Interviewer: How does an antibody grip strands and loops where acidic and basic side chains crowd around small nonpolar patches? That is the problem at this site on a PaaI family thioesterase.

Target: MTKAEKLAHINTLLPPCLQVLNTKVLDFDNEALTCELAFDVSEQFCHSVNVVQGGNVTVMLDAAMSHAAFVTADDIAGLPSLEIKVSFLEPTLAGPVKARGRVVKMGRSTAFLEGTLINGEGKVSARSTATAKVVRRERGVYAA

Starting antibody Fv: VH: QVQLQESGPGLVKPSQTLSLTCSFSGFSESISDMSAGWIRQPSGKGLEWLAYILYDDIKYYNPSLKSRLTISKDTSKNQVSLKITSVTAADTAVYFCARIKRFSFDYWGQGTLVTVSS VL: DIQMTQSTSSLSASVGDRVTITCRASQRVGRFLAWYQQKPGKAVKLLIYYPGKLESGVPSRFSGSGSGTDYTLTISSLQQEDFATYFCQQSFYSSYTFGQGTKLEIK

Modelled complex:
Amino acid sequence: MTKAEKLAHINTLLPPCLQVLNTKVLDFDNEALTCELAFDVSEQFCHSVNVVQGGNVTVMLDAAMSHAAFVTADDIAGLPSLEIKVSFLEPTLAGPVKARGRVVKMGRSTAFLEGTLINGEGKVSARSTATAKVVRRERGVYAA
Amino acid sequence: QVQLQESGPGLVKPSQTLSLTCSFSGFSESISDMSAGWIRQPSGKGLEWLAYILYDDIKYYNPSLKSRLTISKDTSKNQVSLKITSVTAADTAVYFCARIKRFSFDYWGQGTLVTVSS
Amino acid sequence: DIQMTQSTSSLSASVGDRVTITCRASQRVGRFLAWYQQKPGKAVKLLIYYPGKLESGVPSRFSGSGSGTDYTLTISSLQQEDFATYFCQQSFYSSYTFGQGTKLEIK
């Protein structure tokens, strides 16, 4: 499966929580273990005038981090989060948002992940780290 | 007064490498905190994005020219550079640099003409 | 890869006319859309981003609309200085693809 075919496949299988964020998986890098996503965030996710609520920022970071693991490994069937830590650096506004996830370390049963969110001004608005349990099967979540 | 200024060779022979620089002046931020890109326009034609580099040095290239392009920042000189290898007459164009903000090219240089000719 | 189509390459209108320029994306680009103005001898200017937001200093006669794949730029009352070429551009994907442009000629 080519990269283009894998991206097309992944984008047909996004869960409902990412569909409501108008999510697209843009690219991944098997050497850097990164995955990049774009979102078009509805004003419904804001807690004040056009500012996205921190929990919804966390959803986008979690999506970016988890997809870095799912798309760069073929045997991951689940990635239940154990801990997510988010540092909020700038406001994230409704509308265009992009994120990148990276696998810091992939162990047999535990993954260590990082995320970066880029707001509509082009600034890093939040950064995250996470640990997750790795559930493996012969065919992972996004295997063809 | 904010300004982007392109600098290039004017004339380049086929098969050579085209080198362009974009100097940033008057901005309150260093180029290390900005995103920027390159766009070209052949005479009488539309705009074609070439490459961009984000504030954190992640680089993107137009797939149609990807193997021939290199974008970089020089933070000590407050410059963004573009190289295009193995040029042909099809690379004759006005070359623009532009800052990226809000996922858009929000401020453009005036452009510099590059002609590829024997 | 994604294509941005401006179906009209050239358009003639008179001062005072309401003018609409269209742009269609081959795939959904949401609010990742911008409009640019290019005049001979002048720097390219960003007019509108996030299809409906005016860049600072842009006259209020300019407006933009659309979502998904279909976008319009509207000039509510055309002025002599609006003679230019107008480009749409998407940034939802990694590519920052421009439309081919629409040249607005004033009679």
């Amino acid at each position: 499966m080519t990269k283009a075919e894998k991206l097309a496949h992944i984008n047909t299988l996004l869960p409902p929580c990412l569909q409501v964020l108008n999510t697209k998986v843009l690219d991944f890098d098997n050497e850097a273990l990164t995955c990049e996503l774009a979102f078009d965030v509805s004003e419904q996710f804001c807690h004040s005038v056009n500012v996205v609520q921190g929990g919804n920022v966390t959803v986008m970071l979690d999506a970016a981090m988890s997809h870095a693991a799912f798309v760069t490994a073929d045997d991951i069937a689940g990635l239940p989060s154990l801990e997510i830590k988010v540092s909020f650096l700038e406001p994230t506004l409704a509308g265009p948002v992009k994120a990148r996830g990276r696998v810091v370390k992939m162990g047999r049963s535990t993954a260590f992940l990082e995320g970066t969110l880029i707001n509509g001004e082009g600034k890093v608005s939040a950064r995250s780290t996470a640990t997750a349990k790795v559930v493996r099967r012969e065919r992972g979540v996004y295997a063809a | 007064q904010v300004q982007l200024q392109e600098s290039g060779p004017g004339l380049v022979k086929p098969s050579q490498t085209l080198s362009l620089t974009c100097s940033f002046s008057g901005f309150s931020e260093s180029i290390s905190d900005m995103s920027a890109g390159w766009i070209r326009q052949p005479s009488g034609k539309g705009l074609e994005w070439l490459a961009y580099i984000l504030y954190d040095d992640i680089k993107y290239y137009n797939p149609s020219l990807k193997s021939r392009l290199t974008i970089s920042k020089d933070t000590s000189k407050n410059q963004v550079s573009l190289k295009i290898t193995s040029v042909t007459a099809a690379d004759t164009a006005v070359y623009f640099c532009a800052r990226i903000k809000r996922f858009s090219f929000d401020y453009w240089g005036q452009g510099t003409l590059v002609t590829v000719s024997s | 890869d994604i294509q941005m189509t401006q179906s009209t390459s050239s358009l003639s209108a008179s001062v005072g006319d309401r003018v609409t320029i269209t742009c269609r994306a081959s795939q959904r680009v949401g609010r990742f859309l911008a409009w640019y103005q290019q005049k001979p001898g002048k720097a390219v200017k960003l007019l509108i981003y996030y299809p409906g937001k005016l860049e600072s200093g842009v006259p209020s006669r300019f407006s933009g609309s659309g979502s998904g794949t279909d976008y319009t730029l509207t000039i509510s009352s055309l002025q002599q200085e609006d003679f230019a070429t107008y480009f749409c551009q998407q940034s939802f994907y990694s590519s920052y693809t421009f439309g081919q442009g629409t040249k607005l000629e004033i009679k």

Designer: Every structure and outcome here is computed, with nothing measured. HC and LC mark the antibody's heavy and light chains, each numbered sequentially; unprefixed residues are the target's.

Interviewer: Does LC R28->S + LC R31->Y + LC F32->L improve binding? LC R28 grazes N22, LC R31 forms salt bridges with D40 and E43, and LC F32 rests against F39, D40, P96 and K98.

Designer: No, predicted binding is far worse, so the start stays. No reliable pose emerges, though losing both salt bridges and aromatic packing is a plausible cause.

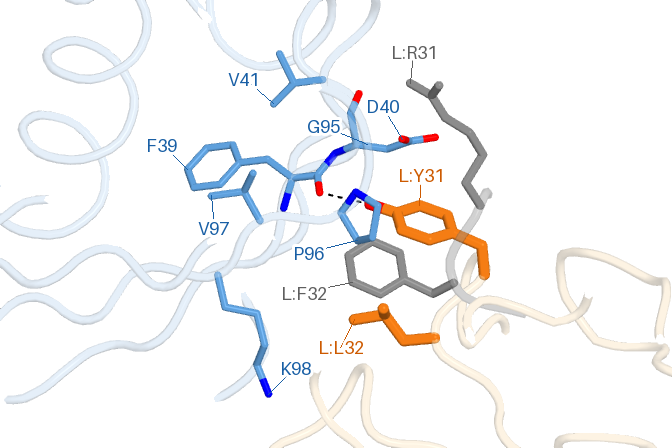
LC R31->Y + LC F32->L near D40, P96 and K98, with old side chains gray, new ones orange and target residues blue. Here and below, any dashes link polar atoms that lie close in one sampled model; the text goes by what most predictions agree on, which may be fewer bonds.

Interviewer: Is HC Y55->E + HC K101->R + LC R31->T an improvement? HC Y55 lies against I118 and V124, HC K101 skims E121, and LC R31 pairs with D40 and E43.

Designer: Yes, a predicted improvement, and the new running best. HC E55 gains a salt bridge to K123 and a hydrogen bond to V124's backbone, LC T31 hydrogen-bonds to D40, and HC R101 stays peripheral. The new polar contacts may outweigh the lost ones.

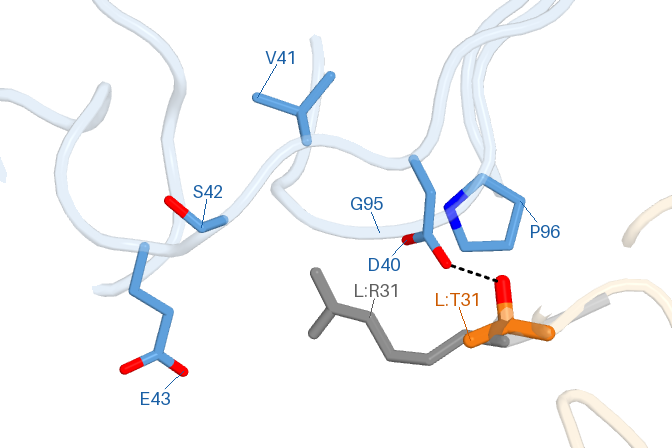
LC R31->T beside D40 and E43.

Interviewer: I only want gains. Does LC Y50->M + LC Y96->E qualify? In the starting structure, LC Y50 contacts P96 and G120; LC Y96 brushes K98.

Designer: It doesn't; modelled binding falls steeply. Without a trustworthy pose, contacts cannot explain why.

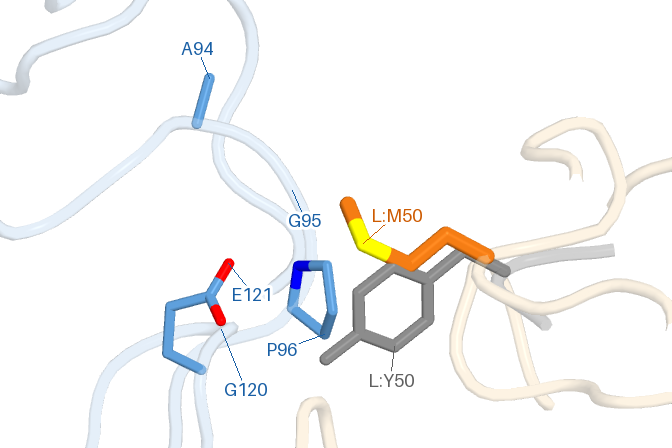
LC Y50->M near P96 and G120.

Interviewer: Is HC S35->R + LC T31->E + LC Y50->A bad news? The old residues respectively graze G122, hydrogen-bond to D40, and contact P96 and G120.

Designer: Yes, predicted binding suffers badly. The pose is uncertain, so crowding by arginine, repulsion from D40 and the missing ring are only guesses.

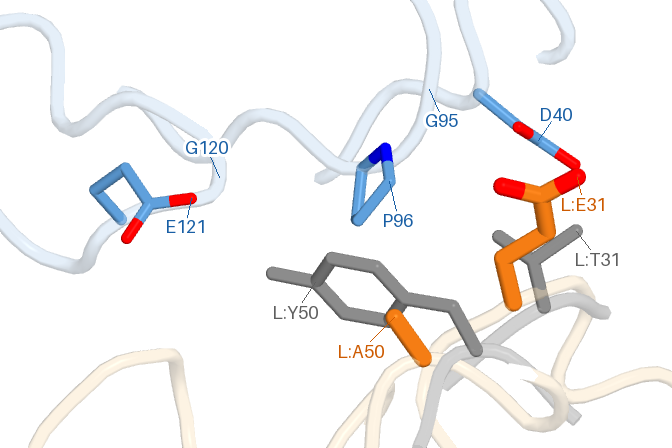
LC T31->E + LC Y50->A near D40, P96 and G120.

Interviewer: What happens with HC D33->R + HC S35->A + HC I58->E? HC D33 has a backbone hydrogen bond with K123, HC S35 skims G122, and HC I58 leans on R100.

Designer: Predicted binding improves, making this the running best. HC R33 pairs with E90, though close to the positive K123; HC A35 settles against G122, and HC E58 still meets R100. HC R101 gains a salt bridge to E121, while HC E55 loses its own to K123. Better overall charge matching may help.

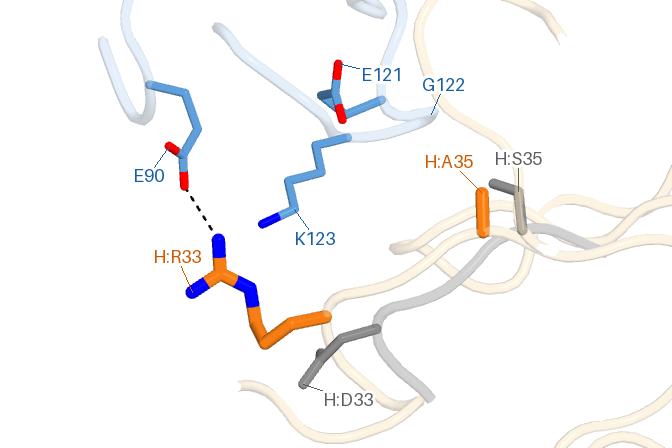
HC D33->R + HC S35->A near E90, G122 and K123.

Interviewer: Does HC D56->F + HC F103->Y + LC T31->Q hold on as well? HC D56 pairs with R100, HC F103 covers P96 through K98, N119 and G120, and LC T31 bonds to D40.

Designer: No, it is expected to hold far less well. HC Y103 adds hydrogen bonds to the target backbone, but HC F56 keeps only V124 and LC Q31 hardly reaches D40. The lost polar contacts may matter more.

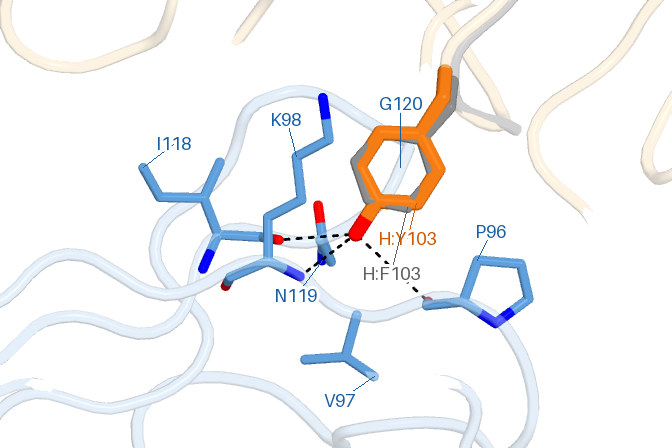
HC F103->Y among P96, K98, I118 and G120.

Interviewer: Does HC E58->M + LC F92->M bind better? HC E58 touches R100; LC F92 sits against K24, L26 and A38.

Designer: No, computed binding stays about the same, so neither replacement is kept. The methionines preserve those contacts except K24, suggesting that flexible nonpolar chains can stand in.

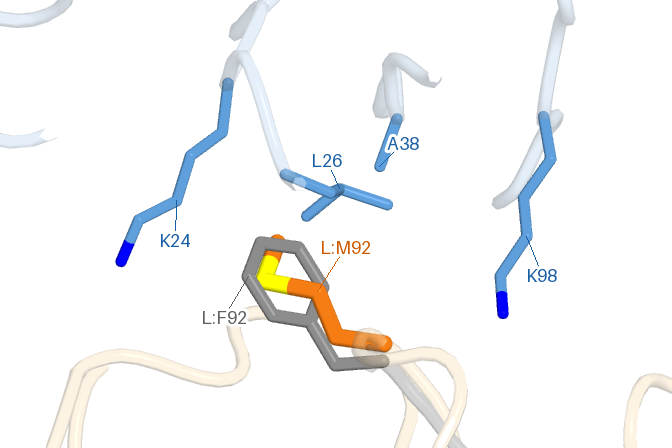
LC F92->M near K24, L26 and A38.

Interviewer: Is HC E55->Q + LC T31->M + LC Y50->F an improvement? The old residues engage G122 through V124, D40, and P96, respectively.

Designer: No, a predicted regression. HC Q55 and LC F50 retain those contacts, while LC M31 loses the D40 hydrogen bond, a possible cause that this round does not isolate.

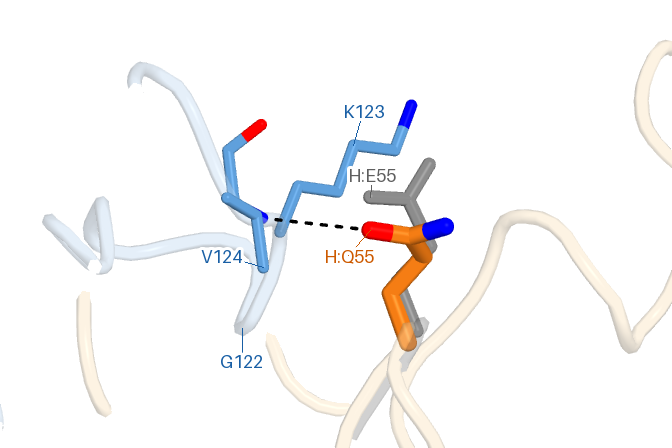
HC E55->Q beside G122, K123 and V124.

Interviewer: Does HC F103->W + LC Y50->A qualify as a gain? Both old rings meet P96, and HC F103 extends across to G120.

Designer: It doesn't; predicted binding goes down. HC W103 trades V97 for I118 and bonds to P96's backbone, but LC A50 makes no lasting contact. Reduced packing around P96 may be responsible.

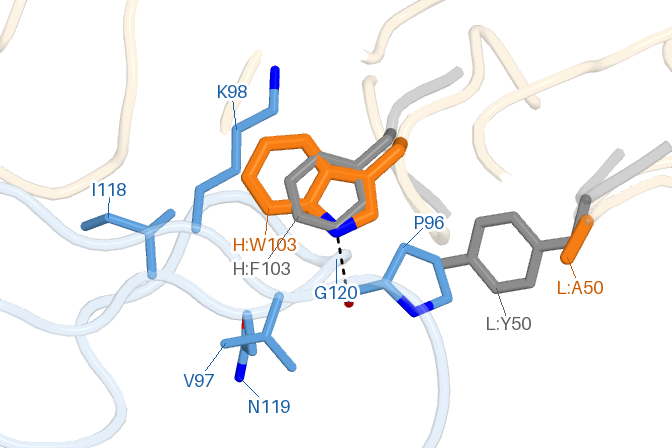
HC F103->W + LC Y50->A around P96, I118 and G120.

Interviewer: Is HC A35->S + HC R101->Y + LC S94->T bad news? HC A35 rests on G122, HC R101 pairs with E121, and LC S94 grazes E36.

Designer: Yes, modelled binding suffers. HC Y101 touches E121 without a salt bridge, HC S35 loosens from G122, and LC T94 brushes L26 and E36. Backbone bonds to G120, G122 and V124 vanish too, suggesting a disturbed fit along that loop.

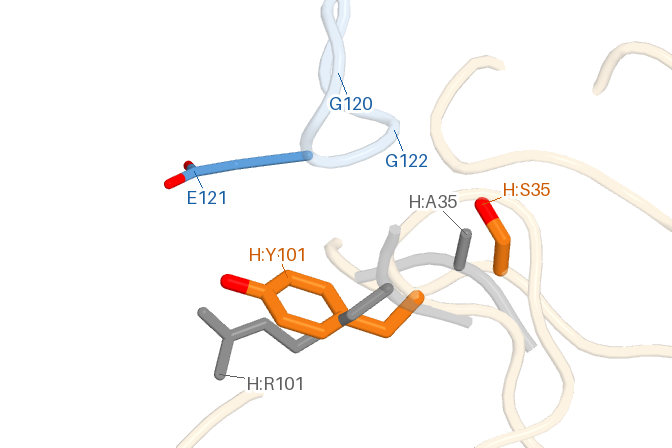
HC R101->Y + HC A35->S beside G120, E121 and G122.

Interviewer: What happens with HC Y60->F + LC Y50->L? HC Y60 hydrogen-bonds to E36, and LC Y50 lies on P96.

Designer: Predicted binding gets much weaker. LC L50 still meets P96, but HC F60 lacks the hydroxyl for bonding to E36. That loss may matter, as may the leucine's different shape.

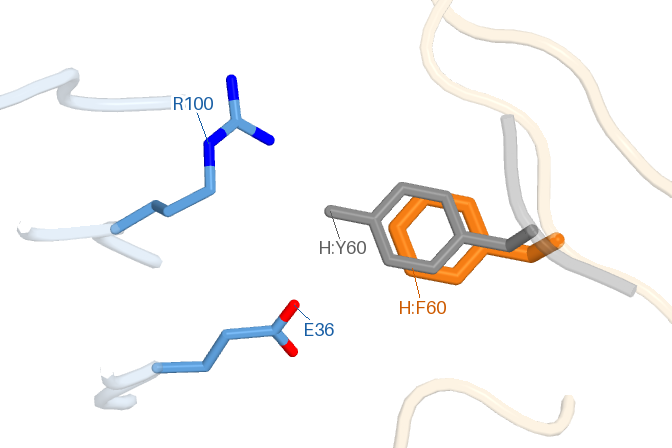
HC Y60->F near E36 and R100.

Interviewer: Does HC R33->K + LC T31->R hold on as well? HC R33 engages E90 and K123; LC T31 bonds to D40.

Designer: Yes, about as well in the prediction, so the running best stands. HC K33 loses E90, while LC R31 restores salt bridges to D40 and E43. Loss and gain may cancel.

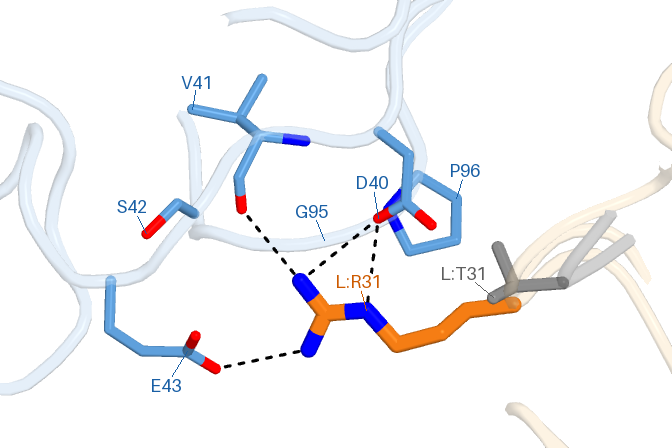
LC T31->R beside D40, V41 and E43.

Interviewer: Does LC S94->T + LC Y96->W bind better? The old residues only skim E36 and K98, respectively.

Designer: Yes, predicted binding goes up, and this becomes the running best. LC T94 nestles against L26 and E36, while LC W96 still hardly meets K98. Threonine's extra methyl may help, but it also appeared in a losing round, so tryptophan may contribute indirectly.

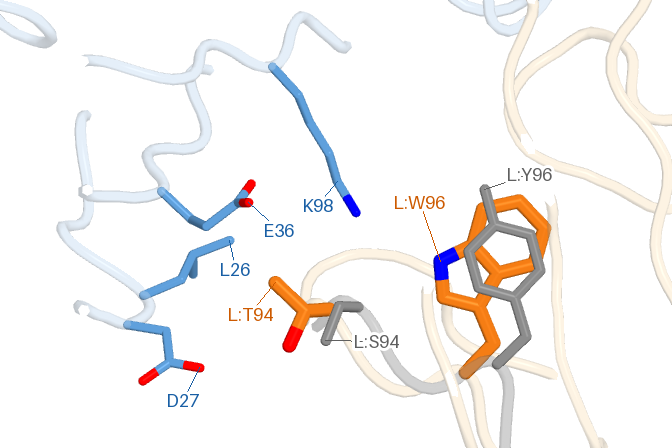
LC S94->T + LC Y96->W near L26, E36 and K98.

Interviewer: Is HC F103->L + LC T31->S + LC Y50->I an improvement? HC F103 spans P96 through K98 and I118 through G120, LC T31 bonds to D40, and LC Y50 meets P96.

Designer: No, a large predicted regression. LC S31 keeps the D40 bonds and LC I50 keeps P96, but HC L103 only grazes its patch. Leucine probably cannot match the ring's broad face.

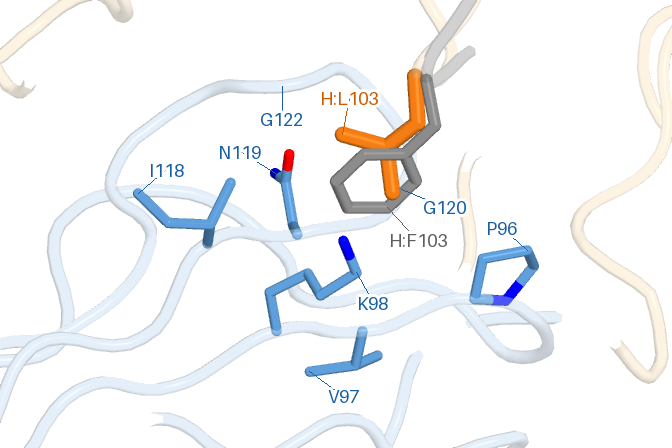
HC F103->L among P96, K98, I118 and G120.

Interviewer: Does HC E58->A + LC F92->M + LC T94->L qualify as a gain? HC E58 pairs with R100 near E36, LC F92 covers K24, L26 and A38, and LC T94 meets L26 and E36.

Designer: It doesn't; computed binding is roughly flat. HC A58 sheds both the salt bridge and possible repulsion from E36, which may balance. Both LC positions lose L26, while LC L94 picks up D27.

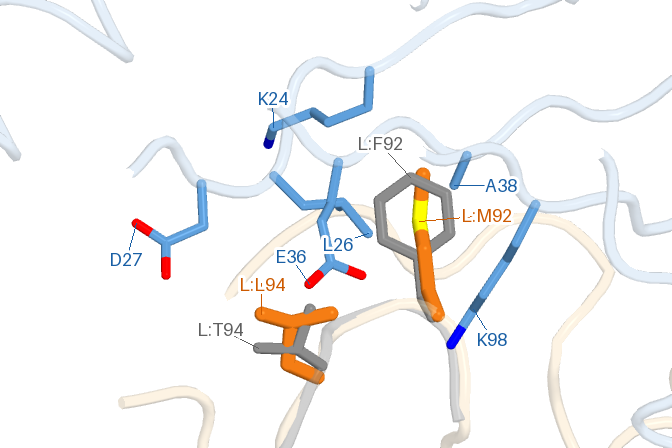
LC F92->M + LC T94->L near K24, L26, D27 and E36.

Interviewer: Which design comes out best overall?

Designer: The one carrying HC D33->R + HC S35->A + HC Y55->E + HC I58->E + HC K101->R + LC R31->T + LC S94->T + LC Y96->W. It is predicted to bind far better than the start, with a confidently modelled interface.

Final antibody Fv: VH: QVQLQESGPGLVKPSQTLSLTCSFSGFSESISRMAAGWIRQPSGKGLEWLAYILEDDEKYYNPSLKSRLTISKDTSKNQVSLKITSVTAADTAVYFCARIRRFSFDYWGQGTLVTVSS VL: DIQMTQSTSSLSASVGDRVTITCRASQRVGTFLAWYQQKPGKAVKLLIYYPGKLESGVPSRFSGSGSGTDYTLTISSLQQEDFATYFCQQSFYTSWTFGQGTKLEIK

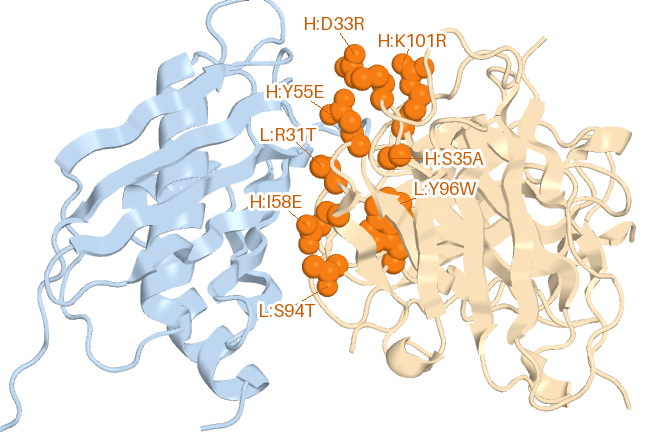
The final complex, with the target pale blue, the binder pale orange and side chains that differ from the start as orange spheres.

Interviewer: What does this target want from a binder?

Designer: Replacements always come in groups here, so individual preferences are inferred. The predictions favor an aromatic center around P96: HC F103, LC F32 and LC Y50. Around it, they favor matched charges, with HC R33 facing E90, HC R101 facing E121 and HC D56 facing R100. They also favor a small HC A35 against G122, and hydrogen bonds from HC E55 to the target backbone, HC Y60 to E36, and threonine or arginine at LC position 31 to D40. LC T94 and LC W96 are favored as a pair, although HC position 58 and LC positions 92 and 94 tolerate some variety. Avoid changing the central rings or stripping their polar surroundings: every round that replaces one of those rings, HC D56, HC Y60 or HC R101 weakens predicted binding.